Substitutions in an antibody Fv directed at an ArsR-type helix-turn-helix protein

Our target was an Actinomycetes protein containing an ArsR-type helix-turn-helix domain, a fold familiar from bacterial transcriptional regulators. The sequence we used may represent just one domain of it.

The target sequence: MTLTRAERIELLQAVADPVRWAVLEELADTTKCVCDIRKRVPVPANLLSYHLKVLRDTGLVTATRRGRWIDYALADDARRLMHAALPGGPAEGPA

The starting Fv: VH: DVQLKQSGPGLVQPSQSLSITCTVSGFSLTSNDVHWVRQSPGKGLEWLGVIETFGEKEYNAAFISRLTISKDNSKSQVFFKMNSLQANDTGIYYCGRARLPGYIEYWGQGTSVTVSS VL: DIQMTQTTSSLSASLGDRVTISCRASQDVYNLLNWYQQKPDGTVKLLIYYANKLQSGVPSRFSGSGSGTDYSLTISNLEQEDIATYFCQQNLNYPATFGGGTKLEIK

Backbone model:
């Protein structure tokens, strides 16, 4: 699937925020709920919820319901998408 | 598309209860919060409370003793009940949909409530 | 509770004007600040969320700015349909309080 210029810019804008950058780092290797993310990214809960929505809407993060909990993780193709969004990057990553 | 349709009486006698049903379509109550807001001539817009996706509720402290919010997820209905109405409770009552806390994206049409002596 | 203040309660302007409506929060709200339009018939729409993000379907002549405790809504090229009352609201904490509103009139 080929990303348009607008989609690439939207992805880069989603990453280019101090809170979202920190969230992506926290989710790099593991699935976490909001409370666990907040242990290392200590922002107000409603602010974190806003930023998680931005990451979900751009396809970089997924949310999975586990009973009354919501677990967040990097989307399977998040790293490929971020790499493909860079100007002058490879057309598509190695599959 | 997303809609919130409100029902309920327009004229209420003092000391009686107000009941409003907010019937929603285009979204699920299991993934969206529903907020209640009123507008009165003396106080403008007041946030009254919220019922969240798992049924947790938050109420404005000024109303907690007489306000109950509940829902039926399968019927896509949210219920608002406020007891012991007085003249200063006259106003327009709204329900609103939020995917994020307090972020009211879509509003119902409003229910005009008059409390007359 | 976080108090939201809109000092200007009403504002008159001409078609085509650029108008700015101010809102002050009693504490930092971390850009969790929204703007709503209430038309004379009572219908309410979200215009701006997260201080400066335009809601889908809202004309680009609406914009939001500010940070911390001081926020503004700007309407460029004022149109007849913009006759309404404009409210700010914080969603950092419950109760998710509103400003007092600014009524915009043409002329």
């Amino acid at each position: 699937m080929t990303l348009t210029r607008a989609e690439r810019i939207e992805l880069l804008q989603a990453v280019a925020d101090p809170v979202r950058w920190a969230v992506l780092e926290e989710l790099a290797d593991t699935t976490k709920c909001v409370c666990d993310i907040r242990k290392r990214v200590p922002v107000p809960a409603n602010l974190l919820s806003y930023h998680l929505k931005v990451l979900r809407d751009t396809g970089l993060v997924t949310a999975t319901r586990r009973g009354r909990w919501i677990d967040y993780a990097l989307a399977d193709d998040a790293r490929r998408l971020m790499h493909a969004a860079l100007p002058g990057g490879p057309a598509e990553g190695p599959a | 598309d997303v809609q919130l349709k409100q029902s309920g009486p327009g004229l209420v006698q003092p000391s009686q209860s107000l009941s409003i049903t907010c019937t929603v379509s285009g979204f699920s109550l299991t993934s969206n919060d529903v907020h209640w807001v009123r507008q009165s001539p003396g106080k403008g817009l007041e946030w009254l409370g919220v019922i969240e996706t798992f049924g947790e509720k938050e109420y404005n402290a000024a109303f907690i003793s007489r306000l109950t919010i509940s829902k039926d997820n399968s019927k896509s209905q949210v219920f608002f009940k406020m007891n012991s109405l007085q003249a200063n409770d006259t106003g327009i009552y709204y329900c609103g949909r939020a995917r994020l806390p307090g972020y009211i994206e879509y509003w119902g049409q409003g229910t005009s409530v008059t409390v007359s002596s | 509770d976080i108090q939201m203040t809109q000092t200007t309660s009403s504002l008159s302007a001409s078609l085509g004007d650029r108008v700015t409506i101010s809102c002050r929060a009693s504490q930092d709200v971390y850009n969790l600040l929204n703007w709503y339009q209430q038309k004379p018939d009572g219908t309410v729409k979200l215009l701006i969320y997260y201080a400066n993000k335009l809601q889908s379907g809202v004309p680009s002549r609406f914009s939001g700015s500010g940070s911390g405790t001081d926020y503004s809504l700007t309407i460029s090229n004022l149109e007849q349909e913009d006759i309404a009352t404009y409210f700010c609201q914080q969603n950092l904490n419950y109760p998710a309080t509103f400003g007092g509103g600014t009524k915009l009139e043409i002329k």

The site had two parts. One was a helical face carrying target N46, L47, S49, Y50, H51 and K53, with P44 in the loop just before it. The other comprised target R65, W69 and I70 on strands, with G67 and R68 in the connecting loop. At the start, VL and CDR-H3 covered the helical face, while CDR-H1 and CDR-H2 reached toward the strands.

All the structures and binding effects you will meet here were predicted by computation, and none was measured. Residues are numbered sequentially along each chain, not by an antibody numbering scheme. Each candidate was built from, and compared with, the best design so far, which we will call the parent sequence.

Candidate 1. We began with VH R99→Q, in CDR-H3, and its affinity for the target was estimated to be higher than that of the parent sequence. The arginine had held its positive charge close to two others, target K53 and R56. Glutamine, polar but neutral, made only light contact with target K53. The likely benefit, then, was relief from electrostatic repulsion. This candidate became the parent sequence.

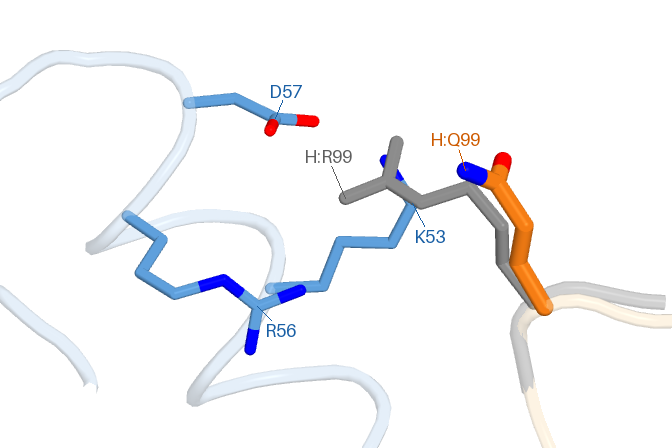
VH R99→Q beside target K53, R56 and D57, with the old side chain gray, the new one orange and target residues blue, as in all the close-ups. These views use one predicted model apiece and draw its polar contacts as dashes; the text counts only contacts that most of the models share.

Candidate 2. For the binder carrying VH T30→Y, in CDR-H1, predicted association with the target was on par with the parent sequence. Threonine had formed a backbone hydrogen bond to target R65, and tyrosine formed it too. A bond made through the main chain can survive a change of side chain, and the ring apparently added nothing useful. We kept the threonine.

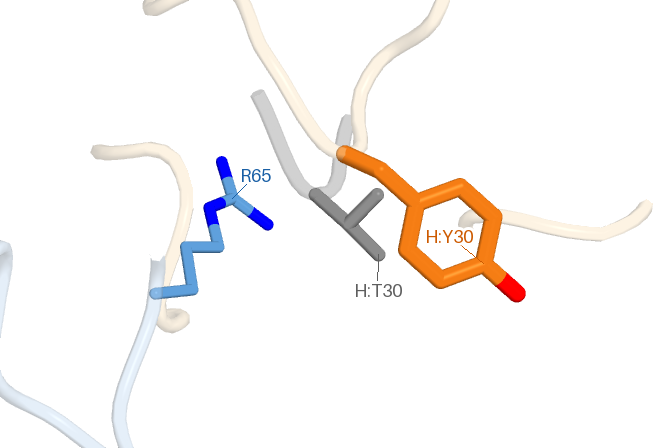
VH T30→Y, shown with target R65.

Candidate 3. Modelling VH F54→Q, in CDR-H2, suggested essentially unchanged binding. The phenyl ring had rested against target R65 and R68, as aromatic rings often do with arginines, whereas glutamine only grazed R65. You might have expected a penalty for that lost packing, and the contacts did not explain its absence. The parent sequence stayed as it was.

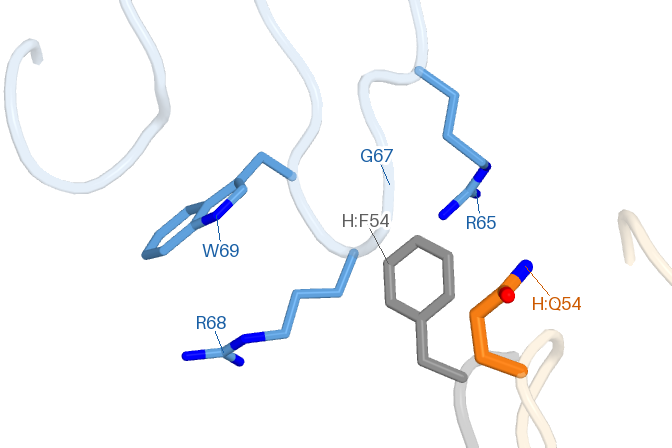
VH F54→Q among target R65, G67, R68 and W69.

Candidate 4. The VH E56→D / VL Y49→H / VL K53→L variant was estimated to have far lower affinity than the parent sequence. In CDR-H2, VH E56 had formed a salt bridge with target R68, but the shorter aspartate made no stable contact in this model. Framework residue VL 49 lost its slight contact with target Y50, while VL 53, in CDR-L2, still brushed that ring. VL L32 gained packing against it as well. The missing salt bridge may have contributed, but with three simultaneous changes we could not assign the cause. None was retained from this candidate.

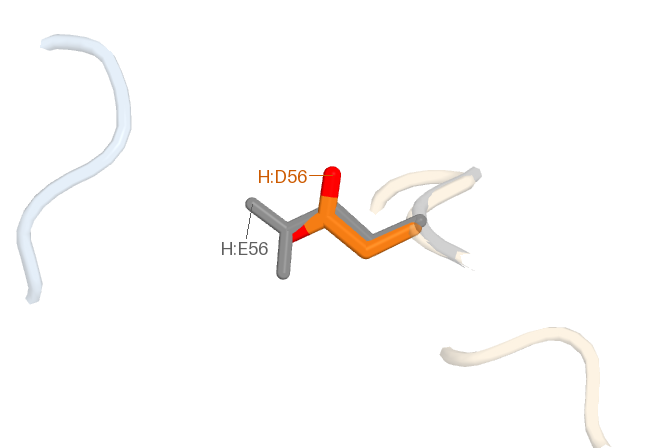
VH E56→D, with the old binder superimposed on the new pose and no target residue near enough to draw.

Candidate 5. With VH S31→D, in CDR-H1, the computed association was about level with that of the parent sequence. Serine had been at the edge of contact with target R65, and aspartate made no lasting contact at all. Placing an acid in the neighborhood of an arginine was evidently not enough to make a salt bridge, and the serine stayed.

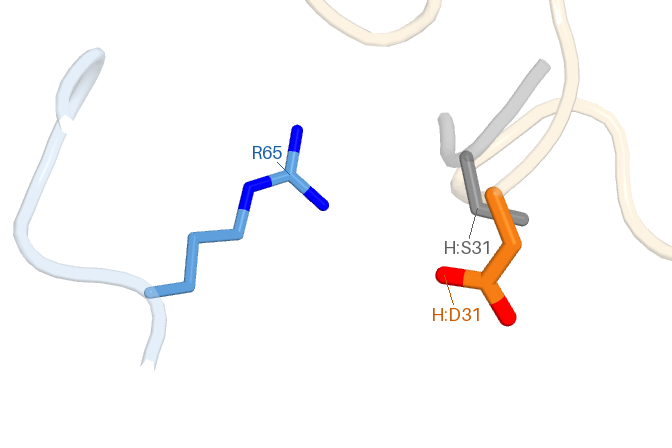
VH S31→D, shown with target R65.

Candidate 6. Calculations on VH T30→I / VH F54→Y / VL Y50→G suggested much poorer binding. In the parent sequence, VH T30 had its backbone bond to target R65, VH F54 lay against target R65 and R68, and VL Y50, in CDR-L2, covered target L47 and Y50. The variant could not be placed reliably on the target, so we had no new contacts to read. Glycine removes an entire ring and loosens the backbone, which made it a reasonable suspect, though it was not tested alone. We discarded the set.

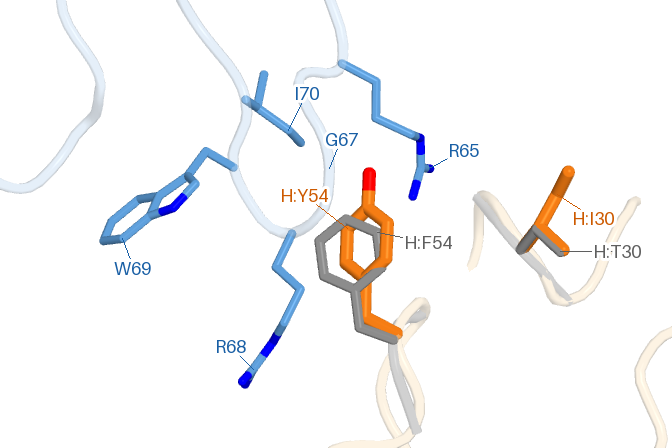
VH F54→Y and VH T30→I, overlaid on the parent's pose, with target R65, G67, R68, W69 and I70.

Candidate 7. For VH F54→V / VL Y49→R / VL Y50→W, the estimated affinity fell far below that of the parent sequence. This set replaced the ring beside target R65 and R68 with a small branched group, put a positive charge where VL had skimmed target Y50, and enlarged the ring over target L47 and Y50. No dependable binding pose emerged. Lost packing, added charge and crowding were all possible explanations, and the parent sequence was retained.

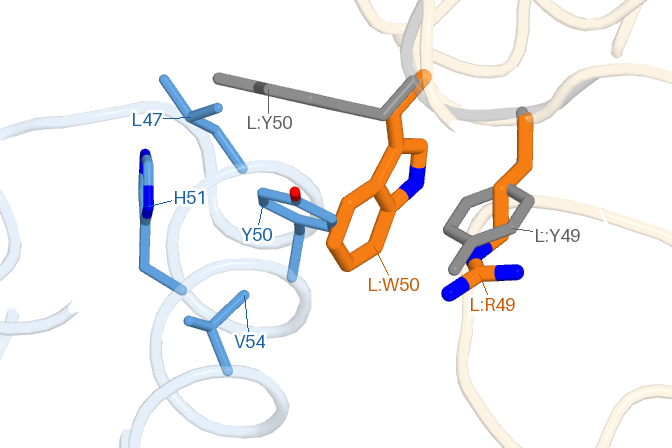
VL Y50→W and VL Y49→R, overlaid on the parent's pose, with target L47, Y50, H51 and V54.

Candidate 8. In the binder carrying VH F54→W / VH L100→S / VL N93→L, association was predicted to be disfavored relative to the parent sequence. The tryptophan packed against target I70 instead of R65 and R68. In CDR-H3, VH L100 had spanned target S49, Y50 and K53, whereas serine only skimmed S49 and K53. VL 93, in CDR-L3, remained in marginal contact with target N46. Around them, VH P101 and VL L32 picked up packing on target Y50, and VL Y50 lost its packing on target L47. Thinner nonpolar coverage of the helix was a plausible cause, although no substitution was isolated. We carried none forward.

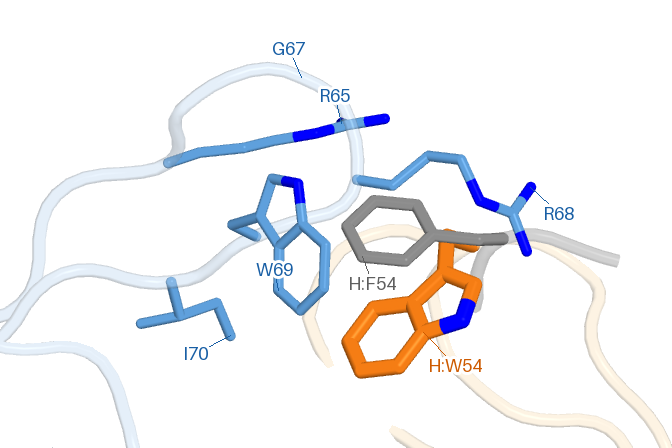
VH F54→W among target R65, G67, R68, W69 and I70.

Candidate 9. Modelling VL Y50→V on its own suggested poorer binding. Tyrosine had reached both target L47 and target Y50, but valine packed only against the latter. It seemed that a nonpolar group was not sufficient here, and that the length and flat face of the ring helped it bridge the two residues. The tyrosine stayed.

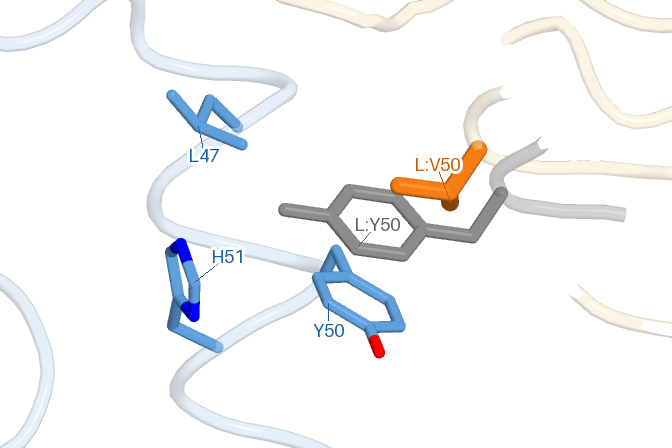
VL Y50→V facing target L47, Y50 and H51.

Candidate 10. The affinity of the VH T53→Q / VH E56→D / VL Y49→N variant was estimated to exceed that of the parent sequence. VH T53, in CDR-H2, had made no persistent contact, while the longer glutamine just reached target R65 and I70. Its neighbor VH F54 gained a backbone hydrogen bond to target R68 and packing against I70. VL N49 touched target Y50 lightly, as the tyrosine had.

Notice that VH D56 kept the salt bridge to target R68 this time, so the aspartate alone could not account for its loss in candidate 4. CDR-H2 appeared to fit the strands more closely, though we could not credit any one substitution. All three entered the parent sequence.

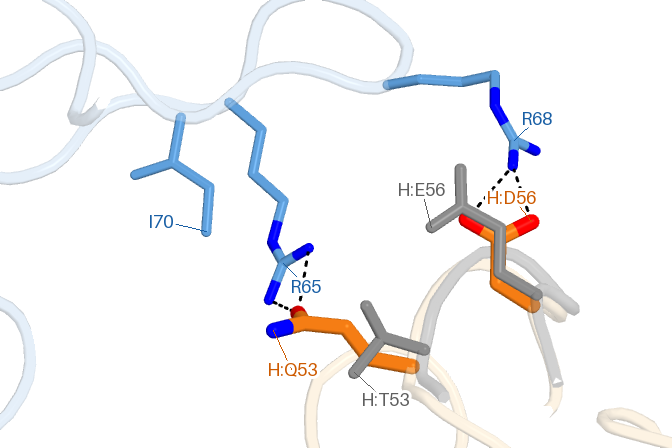
VH E56→D and VH T53→Q, with target R65, R68 and I70.

Candidate 11. For the binder carrying VL L92→M, in CDR-L3, predicted association was strongly disfavored relative to the parent sequence. Yet methionine packed against target P44 and kept the backbone hydrogen bond to target N46, just as leucine had. The contacts did not explain so large a drop. Perhaps the branched leucine fitted better than a longer, more flexible chain, but that was only a guess. We kept the leucine.

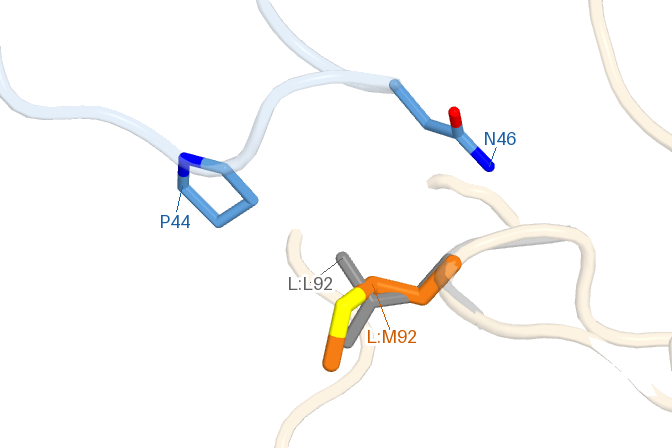
VL L92→M beside target P44 and N46.

Candidate 12. Calculations on VL Y50→I pointed to poorer binding. Like valine, isoleucine packed against target Y50 but gave up target L47. This time VL Y30, in CDR-L1, also lost its packing on L47. Two branched aliphatic residues had now left the same gap, which supported the idea that covering target L47 mattered. The parent sequence was unchanged.

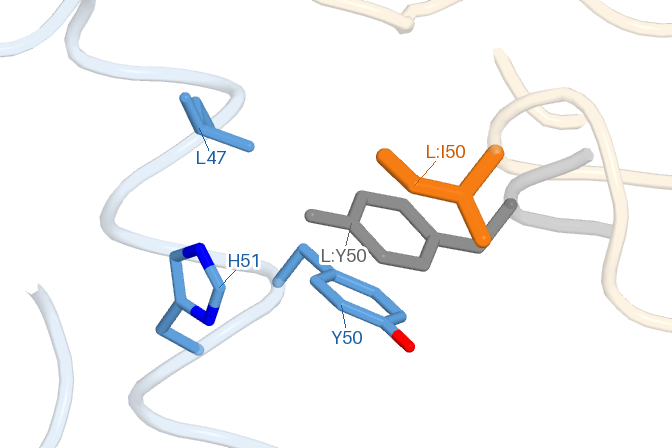
VL Y50→I facing target L47, Y50 and H51.

Candidate 13. With VH Y103→E, in CDR-H3, the estimated affinity rose above that of the parent sequence. Tyrosine had made only glancing contact with target K53, and glutamate had no consistent partner, so direct contacts did not account for the gain. One possibility was longer-range attraction to the basic patch around target K53 and R56, which would agree with candidate 1. The glutamate joined the parent sequence.

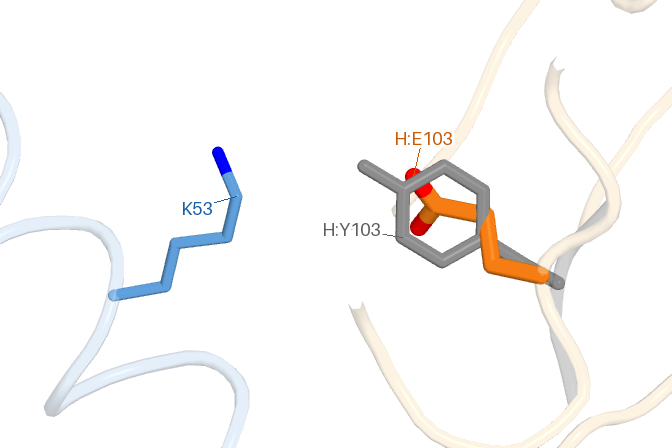
VH Y103→E, shown with target K53.

Candidate 14. For VH F54→E / VL Y50→R / VL L92→I, association was computed to be heavily disfavored against the parent sequence. VH F54 had by now been packing against target R65, R68 and I70, with a backbone bond to R68. VL Y50 had covered target L47 and Y50, and VL L92 had engaged target P44 and N46. The variant gave no trustworthy pose. Trading two packing rings for charged groups while reshaping the leucine may have disturbed too much at once. The set was dropped.

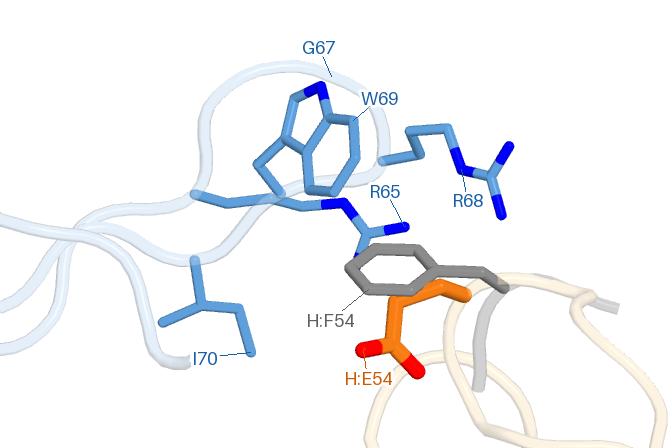
VH F54→E among target R65, G67, R68, W69 and I70.

Candidate 15. Modelling VH T30→Y / VH L100→W / VL Y50→M suggested far weaker binding, and the Fv's position on the target was uncertain. The VH 30 tyrosine had been neutral by itself in an earlier parent sequence, where it kept the backbone bond to target R65, so suspicion fell on the other two. Tryptophan may have crowded the place where leucine met target S49, Y50 and K53, and methionine may have covered target L47 and Y50 less well than a ring. We retained none of them.

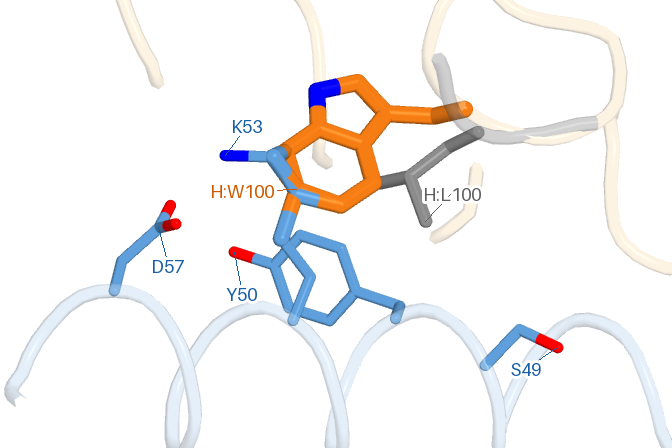
VH L100→W with target S49, Y50, K53 and D57.

Candidate 16. The VL L92→A variant was estimated to have lower affinity than the parent sequence. Alanine preserved the backbone hydrogen bond to target N46 but no longer packed against target P44. That lost contact probably cost something, though it could not be the whole story at this position, since methionine had kept it and fared worse still. Leucine remained.

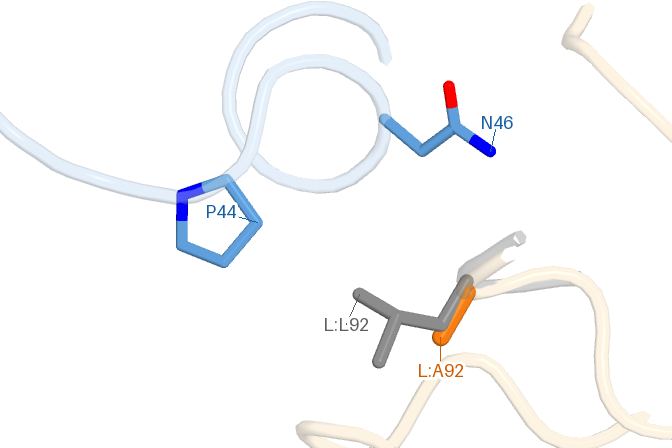
VL L92→A beside target P44 and N46.

Candidate 17. For the binder carrying VH Q53→Y / VL L32→Y / VL L92→E, predicted association was much less favorable than for the parent sequence. VH Q53 had lightly touched target R65 and I70, VL L32 in CDR-L1 had nestled against target N46 and L47, and VL L92 had met target P44 and N46. No credible pose was found for the variant. Extra bulk near L47, or a charge against the nonpolar proline, could have been responsible, but the effects could not be separated. The parent sequence stood.

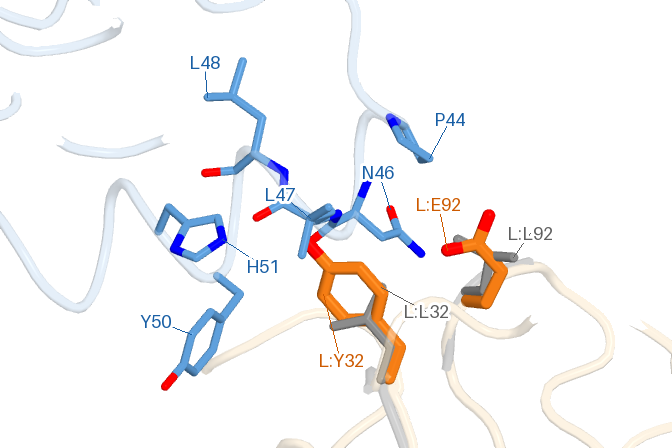
VL L32→Y and VL L92→E, overlaid on the parent's pose, with target P44, N46, L47, L48, Y50 and H51.

The best design overall was therefore candidate 13, carrying VH T53→Q / VH E56→D / VH R99→Q / VH Y103→E / VL Y49→N. It was predicted to bind far better than the starting Fv, and its interface was modelled with confidence.

The final Fv: VH: DVQLKQSGPGLVQPSQSLSITCTVSGFSLTSNDVHWVRQSPGKGLEWLGVIEQFGDKEYNAAFISRLTISKDNSKSQVFFKMNSLQANDTGIYYCGRAQLPGEIEYWGQGTSVTVSS VL: DIQMTQTTSSLSASLGDRVTISCRASQDVYNLLNWYQQKPDGTVKLLINYANKLQSGVPSRFSGSGSGTDYSLTISNLEQEDIATYFCQQNLNYPATFGGGTKLEIK

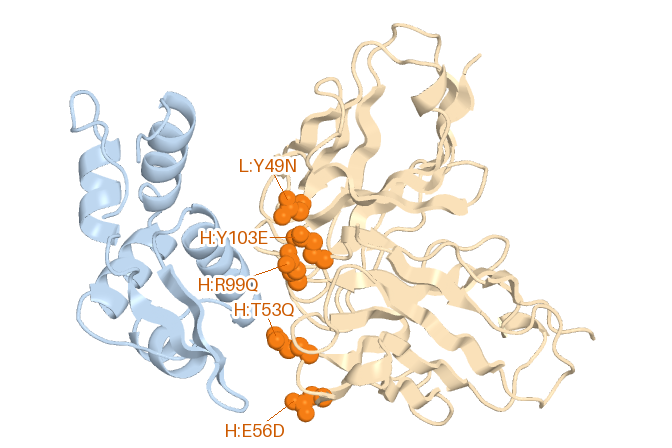
The whole final complex, with the target pale blue, the binder pale orange and the side chains that differ from the start as orange spheres.

So what did this target want from a binder? On the helical face, the predictions favored preserving the original packing: tyrosine at VL 50 across target L47 and Y50, and leucine at VL 92 against target P44. VL Y30, VL L32, VH L100 and VH P101 completed that largely nonpolar surface, although none was varied alone. Backbone hydrogen bonds from VL N91 and L92 held target N46.

Toward the basic residues, the predictions favored neutral glutamine at VH 99, which packed against target K53 in the final model, and glutamate at VH 103. At the strands, the preferred design paired an acid at VH 56 with target R68 and set VH Q53 and F54 beside target R65 and I70. VH 30, bonded through the backbone to R65, tolerated tyrosine, and VH 54 tolerated glutamine in an early parent sequence.

The predictions argued against positive charge facing target K53 and R56, against small aliphatic replacements for VL Y50, and against either shortening VL L92 or exchanging it for methionine. Every candidate that altered several of the main packing residues together was also disfavored. The predicted gains came from adjusting polar and charged groups around that packed core.